The target was adenosylcobinamide kinase from Bacillota.

Target sequence: MLRLVTGGSGSGKSAFAESLTAASEIRERYYIATMIPWDEECRARIRRHRAMRAGKGFATLEQPLDLDQIQLPAGCAVLLECLSNLTANEYFREDRREPDPVCWGRATEERILAGICRLAECAAEVTVVTDDVFSGGLSYGGETEEYMKVLGNVNRRLAELAGEVTEVVFGIPVCLKKESAERLKKENAERAVSRGEGEQRCAGSEA

Starting minibinder sequence: SRRRRRLEAELERIERQLREIERIAEERFPAAFEEGGELTAEEARELTELVREYRELKRQFRMTDELYRAAG

Computed backbone of the complex, before any changes:
């Protein structure tokens, strides 16, 4: 089961996503942290949060890049927080191999989606937290604008794959998509065969 | 161009409305922003209406932004 939880900053999306994973019957829980610490205070905050989540039964894995390299027990529950940081880390990684921003953006989308799909094949439950692509300013230039497009495309493509999509607004979860487990299993099998080509597939009945 | 400037002004207007709703929600329903916070049934109904309005404005912003970027 792949779940997508989206919302703005301060929306309550993280708390909601944690509650979904904590409510699962699955007791083997992993929290994948994508934040890159920039100073000692940030590292100390990460250590505190890791200890708090351990009290809730989460084992924390720090993975700011290369999501496909994670190895997890089959049938576990995974909370990935957050897709926005991962996308930024991947797009702005120092060992970038493609000089064209648009081509690099597309390659970044594919790498991220492949990593999440691999997690979803291995884990019984995967919950991904992401940000809305919502402009706080009207003008972005250069690679910041391309990053926002990449995040928007990753969010859209994940919403098509996910069995559940929730938007959290002012602490209120709004269900955008909910599919049966049987239908989701069929769609995942079909997507694996097609290799996830860019064909436009509607994920459920919601627009 | 004139079309692009008009779209930019509309985006700014919608953004102001979104920030206003955010302010109202924080001011009137602080419990909604607390982990484990509780709302009365009436507060929940009122906040749900604000959520509906906020989401509609976000949808309008996205549509207008698509037109703005296509014009540029």
């Amino acid at each position: 089961m792949l779940r997508l939880v989206t919302g703005g900053s301060g929306s309550g999306k993280s708390a909601f996503a944690e509650s979904l994973t904590a409510a699962s019957e699955i007791r083997e829980r992993y929290y994948i942290a994508t934040m890159i610490p920039w100073d000692e205070e940030c590292r100390a905050r990460i250590r505190r949060h890791r200890a708090m989540r351990a009290g809730k039964g989460f084992a924390t894995l720090e993975q700011p890049l290369d999501l496909d390299q994670i190895q997890l027990p089959a049938g576990c529950a995974v909370l990935l927080e957050c897709l926005s940081n991962l996308t930024a880390n991947e797009y702005f990684r120092e060992d970038r191999r493609e000089p064209d921003p648009v081509c690099w953006g597309r390659a970044t989308e594919e790498r991220i989606l492949a990593g999440i799909c691999r997690l979803a094949e291995c884990a019984a439950e995967v919950t991904v937290v992401t940000d809305d692509v919502f402009s706080g300013g009207l003008s972005y230039g250069g690679e910041t604008e391309e990053y926002m497009k990449v995040l928007g495309n990753v969010n859209r493509r994940l919403a098509e794959l996910a069995g559940e999509v929730t938007e959290v607004v002012f602490g209120i979860p709004v269900c955008l998509k909910k599919e049966s487990a049987e239908r989701l299993k069929k769609e995942n099998a079909e997507r694996a065969v097609s290799r996830g080509e860019g064909e436009q597939r509607c994920a459920g009945s919601e627009a | 161009s004139r079309r692009r400037r008009r779209l930019e002004a509309e985006l700014e207007r919608i953004e102001r409305q979104l920030r206003e709703i955010e302010r109202i929600a924080e001011e009137r329903f602080p419990a909604a922003f607390e982990e484990g916070g509780e709302l009365t049934a009436e507060e929940a109904r009122e906040l749900t209406e604000l959520v509906r309005e906020y989401r509609e404005l976000k949808r309008q912003f996205r549509m207008t932004d698509e037109l703005y970027r296509a014009a540029g």

All structures and outcomes described here were predicted by computer, and none was measured.

The first variant combined the swaps F33Y and R55H. In the starting binder, Phe33 lay against the target's Phe170, while Arg55 formed a salt bridge with target Glu167 and touched Val169 and Val174. Predicted binding was much weaker, so the starting design remained the baseline. The pose shifted, Tyr33 added target Ser11 and Gly171, and His55 kept only a hydrogen bond to Glu167. Histidine may have lacked arginine's reach and charge.

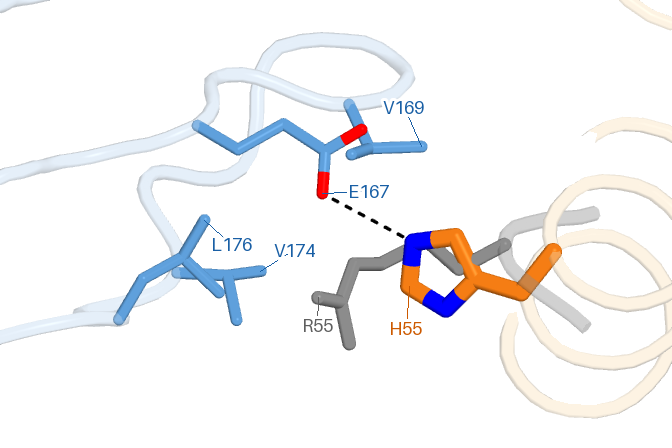
R55H is shown near target Glu167, Val169 and Val174, with the old side chain gray, the new one orange and target residues blue. Only one of the repeated predictions is pictured each time, with dashes for its possible hydrogen bonds; some don't hold up in repeat predictions, and the text doesn't count them.

Next came L47W and F61E. Binder Leu47 had touched target Phe170 and Ile172, and binder Phe61 had touched target Phe134. The pair was predicted to impair binding severely, and the binder could not be placed reliably. Crowding by tryptophan or a charge beside Phe134 could have been responsible.

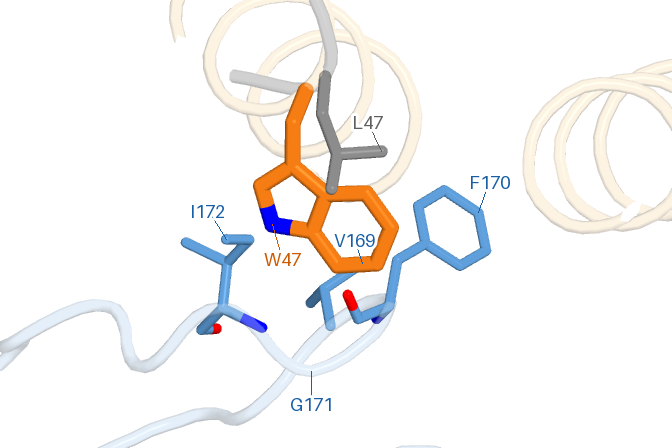
L47W is laid onto the baseline pose beside target Phe170 and Ile172.

R5A, L11M and R69F changed two binder residues without steady partners and removed Arg69's salt bridge to target Glu145. Predicted affinity decreased, and the baseline stood. Met11 reached target Leu138, but Phe69 only grazed Glu145, suggesting that an ion pair had been traded for little packing.

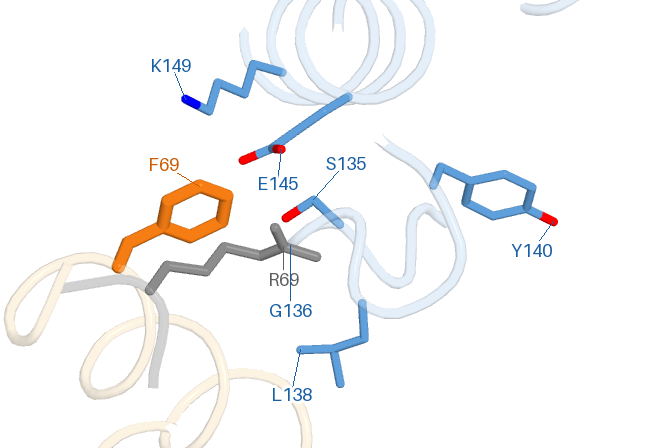
R69F is shown with target Tyr140, Glu145 and Lys149.

Another variant joined R69F to A32S and D65Q. Binder Ala32 had brushed target Phe170 and Gly171, and Asp65 had no steady partner. This set was predicted to strengthen binding and became the baseline. In a shifted pose, Ser32 hydrogen-bonded to the Phe170 backbone, Gln65 lightly touched target Val133, Tyr140 and Met148, and Phe69 settled against target Tyr140, Glu145 and Lys149. Binder Arg4 took over the salt bridge to Glu145. The value of Phe69 apparently depended on the accompanying swaps and the pose.

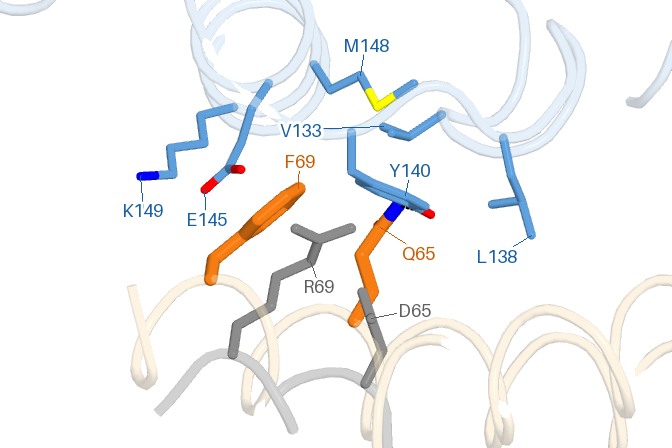
R69F and D65Q are shown among target Val133, Tyr140, Glu145, Met148 and Lys149.

R4F, E35L and Y68R replaced two residues that formed salt bridges, with target Glu145 and Lys56 respectively, and one that rested on target Tyr140. The combination was predicted to be damaging and was dropped. Phe4 and Leu35 found no lasting partners, and Arg68 only skimmed target Ser139 and Glu145, so little seemed to replace the lost interactions.

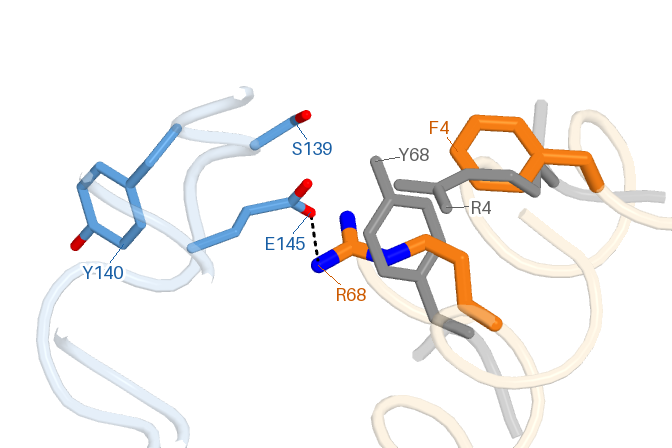
Y68R and R4F are shown near target Ser139, Tyr140 and Glu145.

The next variant carried S32H, V51D and R55K. Binder Ser32 had bonded to the target's Phe170 backbone, Val51 had touched target Val169, and Arg55 had paired with target Glu167. Predicted affinity fell sharply. His32 preserved the backbone bond, but Lys55 lost the salt bridge and Asp51 lay against Phe170. Both the missing ion pair and a carboxylate on a nonpolar surface were plausible costs.

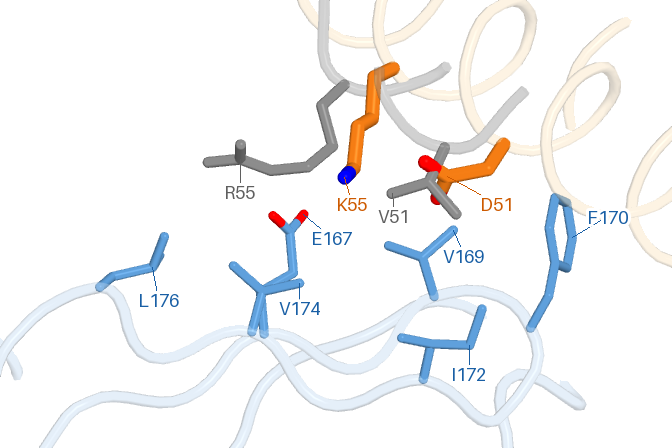
R55K and V51D are shown with target Glu167, Val169 and Phe170.

I21L and E22K altered neighbors on the binder's first helix that both contacted target Phe170. Predicted binding was stronger, and both swaps were carried forward. Leu21 scarcely reached the ring, whereas Lys22 kept that contact and bonded to the backbone of target Ser9. Elsewhere, binder Glu8 met target Tyr140, and binder Glu15 bonded to target Ser135 and Gly136. The benefit may have been spread along the helix.

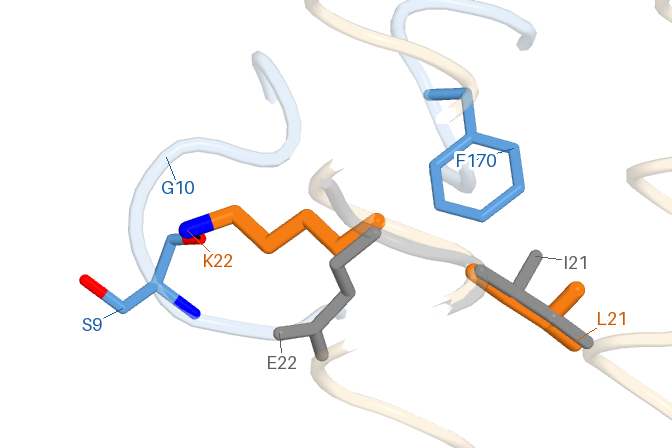
E22K and I21L are shown beside target Ser9, Gly10 and Phe170.

L18F, L50A and Y54F followed. On the target, Phe134 had been the partner of binder Leu18, Phe170 of Leu50, and Val169 and Phe170 of Tyr54. The swaps were predicted to weaken binding greatly and were not kept. All three positions retained their partners, so their own contacts did not explain the result. The newly gained contacts of binder Glu8 and Glu15 vanished, however, hinting at altered seating of the first helix.

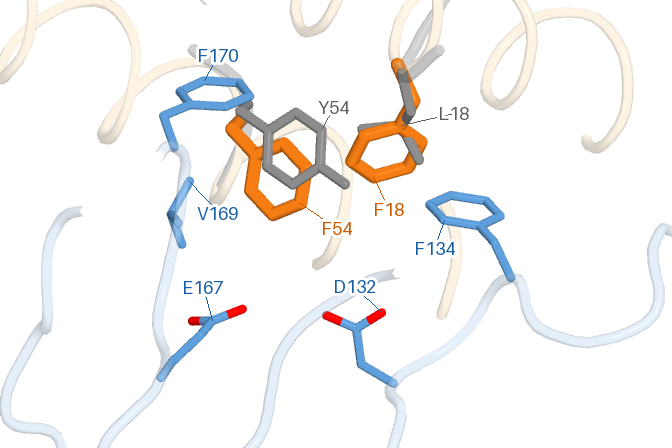
Y54F and L18F are shown with target Phe134, Val169 and Phe170.

S32A and R55K revisited the binder residues that held the target's Phe170 backbone and Glu167 side chain. Predicted affinity decreased. Ala32 had no hydroxyl for the hydrogen bond, and Lys55 touched only target Val174. Lysine had again missed the salt bridge, suggesting that arginine's length and shape mattered as well as its charge.

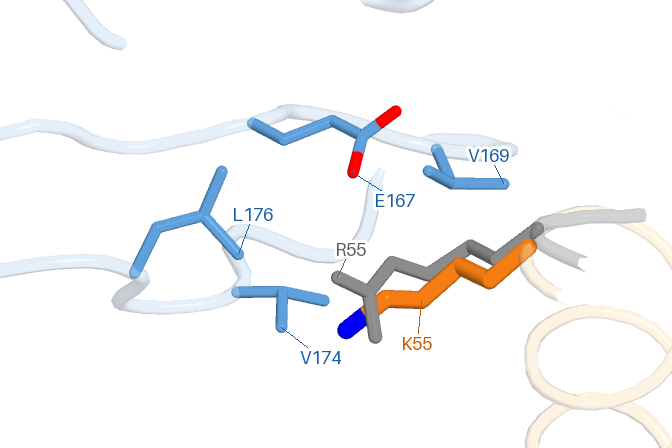
R55K is shown near target Glu167, Val169, Val174 and Leu176.

Y54I, K58L and F61L ran along the binder's second helix. Tyr54 had covered target Val169 and Phe170, Lys58 had bridged target Asp132 and Glu167, and both Lys58 and Phe61 had touched target Phe134. Predicted binding was far weaker. The binder adopted a different pose, with Ile54 and Leu58 on Phe170 and Leu61 disengaged. The original rings and charge probably helped hold the helix in register.

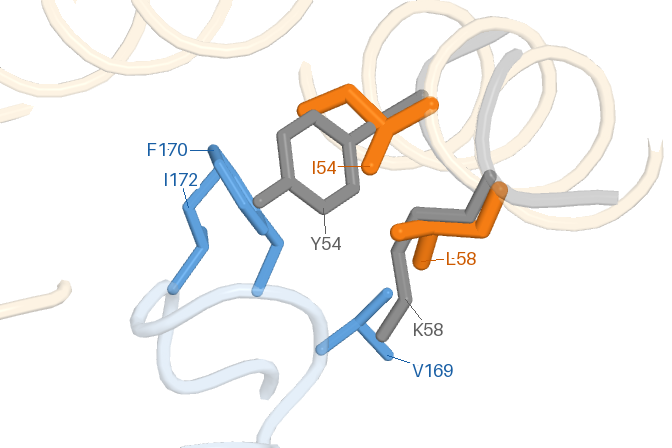
K58L and Y54I are shown near target Val169, Phe170 and Ile172, with the old binder laid onto the new pose.

K22Y and F33L changed two binder residues bordering target Phe170, of which Lys22 also bonded to target Ser9. Together they were predicted to impair binding. Both new residues still touched Phe170, and Tyr22 bonded to its backbone and reached target Ser11. These additions perhaps failed to offset the lost Ser9 bond, the missing ring at position 33, or binder Lys58's withdrawal from target Phe134.

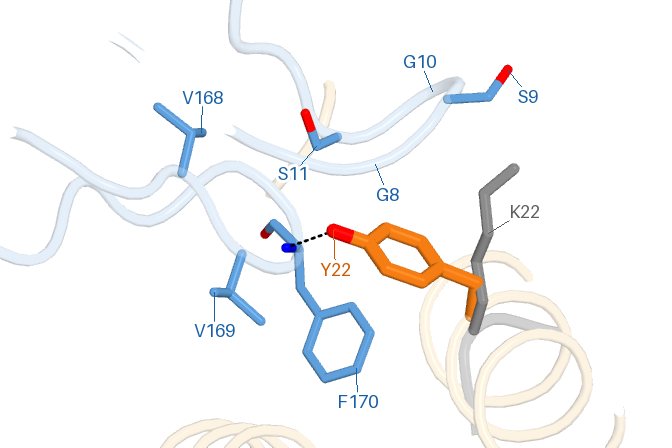
K22Y is shown with target Ser9, Ser11 and Phe170.

F33Y, L47F and Y54M each replaced a binder residue in contact with target Phe170. The variant was predicted to be highly damaging. Met54 kept target Val169 and Phe170, but Tyr33 now lay on target Ile172 and Pro173, and Phe47 on Ile172 and Val174. The larger side chains may have disrupted the enclosure around Phe170.

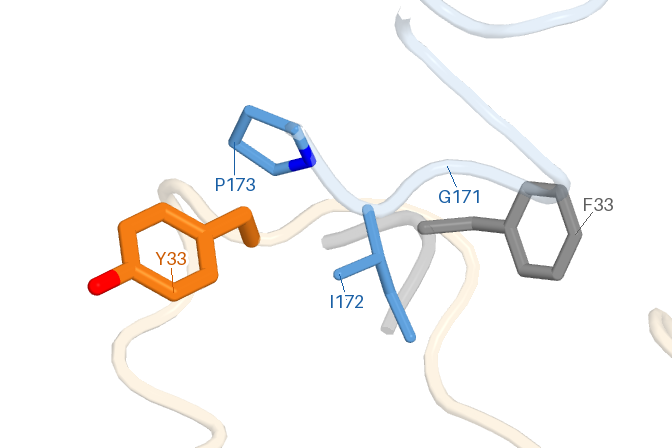
F33Y is shown beside target Gly171, Ile172 and Pro173, with the old binder laid onto the new pose.

Then came R4K, E15M and F33I. Binder Arg4 had paired with target Glu145, Glu15 had touched target Phe134 and bonded to Ser135 and Gly136, and Phe33 had met target Phe170. Predicted binding weakened. Lys4 and Ile33 kept their partners, but Met15 merely brushed Phe134, and binder Ser32 and Gln65 lost their bonds to the target backbone. Lost hydrogen bonding was a likely cause.

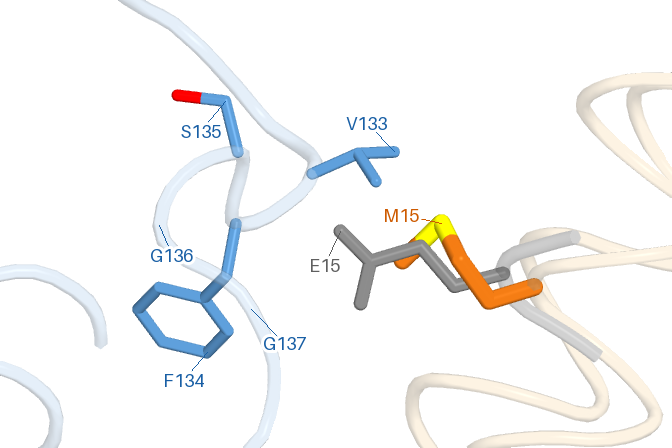
E15M is shown along the target loop from Val133 to Gly137.

Y68F and F69R altered two binder rings resting on target Tyr140 and Glu145, with Phe69 also reaching Met148 and Lys149. Predicted affinity dropped steeply, leaving the baseline unchanged. Phe68 moved to target Leu138, Arg69 hardly engaged Glu145, and binder Arg4 lost its salt bridge. Restoring the original arginine apparently did not restore its role in this changed setting.

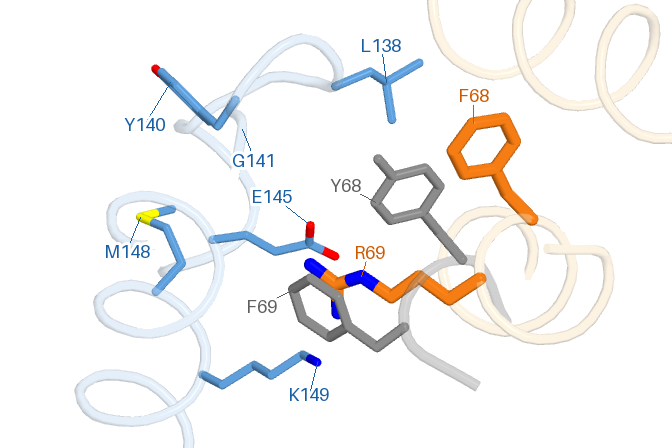
F69R and Y68F are shown among target Leu138, Tyr140, Glu145 and Lys149.

T48L and R62Y changed two residues of the binder's second helix that had no consistent target contact. They were predicted to improve binding and entered the baseline. Leu48 only grazed target Ile172, while Tyr62 lay against target Asp132 and hydrogen-bonded to it and to the Val133 backbone. Tyrosine looked the likelier contributor, although neither swap was tried alone.

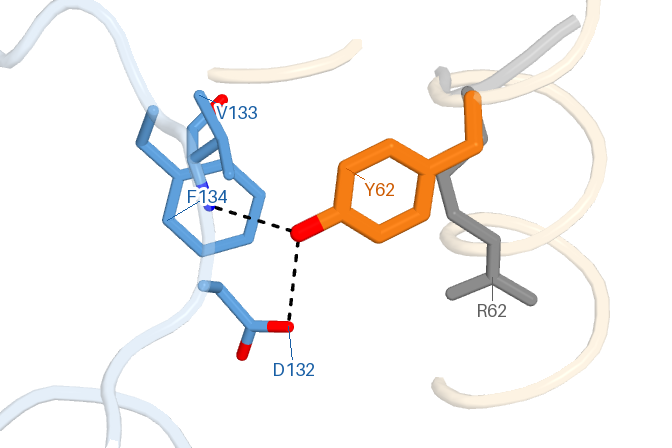
R62Y is shown with target Asp132, Val133 and Phe134.

Y54I was then paired with F69Y. Binder Tyr54 had rested on target Val169 and Phe170, and Phe69 on target Tyr140, Glu145 and Lys149. Predicted binding was much weaker, and no dependable pose emerged to explain why. Every variant that replaced Tyr54 had fared very poorly, which suggested a need for tyrosine there, though each also carried other swaps.

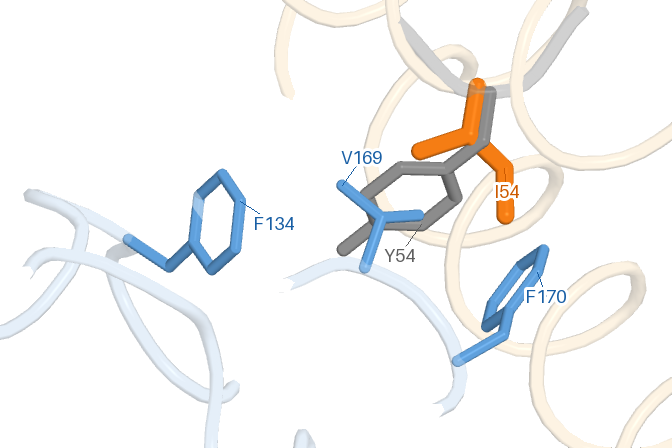
Y54I is laid onto the baseline pose near target Phe134, Val169 and Phe170.

L21F and S32Q replaced a binder leucine that skimmed target Phe170 and the serine bonded to that residue's backbone. The pair was predicted to weaken binding and was set aside. Phe21 and Gln32 reproduced those contacts, so there was no clear local explanation. Farther away, binder Glu8 and Glu15 lost hydrogen bonds to target Tyr140 and Ser135, which may have outweighed new packing on target Leu138 and Phe134.

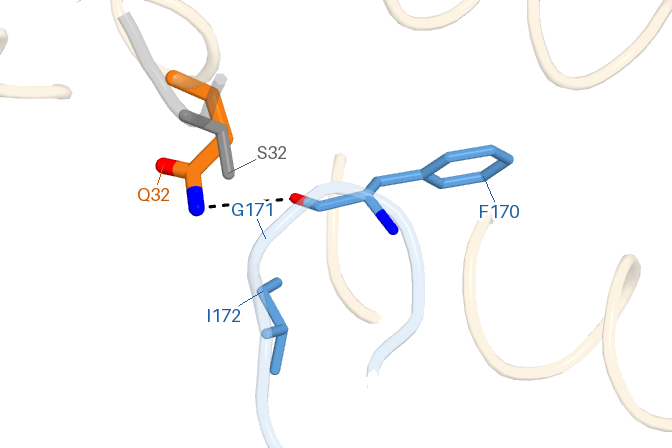
S32Q is shown beside target Phe170, Gly171 and Ile172.

The best design overall carried I21L, E22K, A32S, T48L, R62Y, D65Q and R69F. Its predicted binding was far stronger than that of the starting design, and its interface was modelled with confidence.

Final sequence: SRRRRRLEAELERIERQLRELKRIAEERFPASFEEGGELTAEEARELLELVREYRELKRQFYMTQELYFAAG

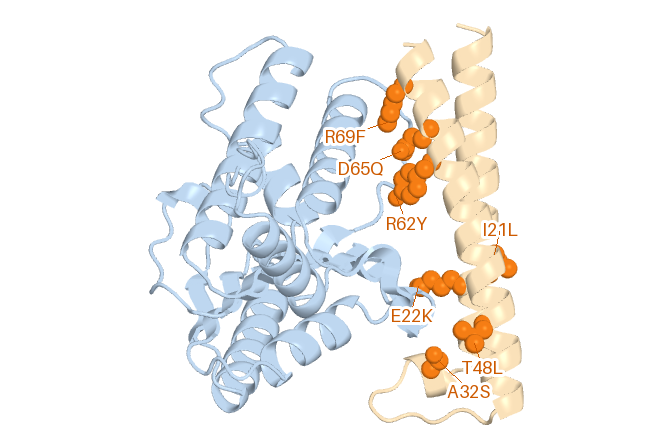
The final complex is shown with the target pale blue, the binder pale orange and side chains that differ from the start as orange spheres.

Because swaps always came in groups, the needs of single positions remained inferences. The predictions favored a nonpolar enclosure for target Phe170 and its neighbors Val169 and Ile172, built from binder Ala25, Phe33, Leu47, Leu50, Val51 and Tyr54. At its rim, they favored hydrogen bonds from binder Lys22 and Ser32 to the target backbone.

The target's acidic Asp132 and Glu167 were best met by positive charge, from binder Arg55 and Lys58, with Tyr62 adding hydrogen bonds nearby. Target Phe134 suited the hydrophobic binder residues Leu18 and Phe61, and the adjoining loop suited a hydrogen-bond acceptor, binder Glu15. Around target Tyr140 and Glu145, the predictions favored the binder's aromatic Tyr68 and Phe69, polar Glu8 and Gln65, and a positive charge at position 4.

The predictions disfavored variants that resized binder positions 33, 47 or 54, placed acids at the nonpolar positions 51 or 61, shortened Arg55, or removed the charge at 58 or the hydrogen-bonding groups at 15 and 32. Even conservative swaps that kept their own partners were sometimes accompanied by lost contacts elsewhere and weaker predicted binding.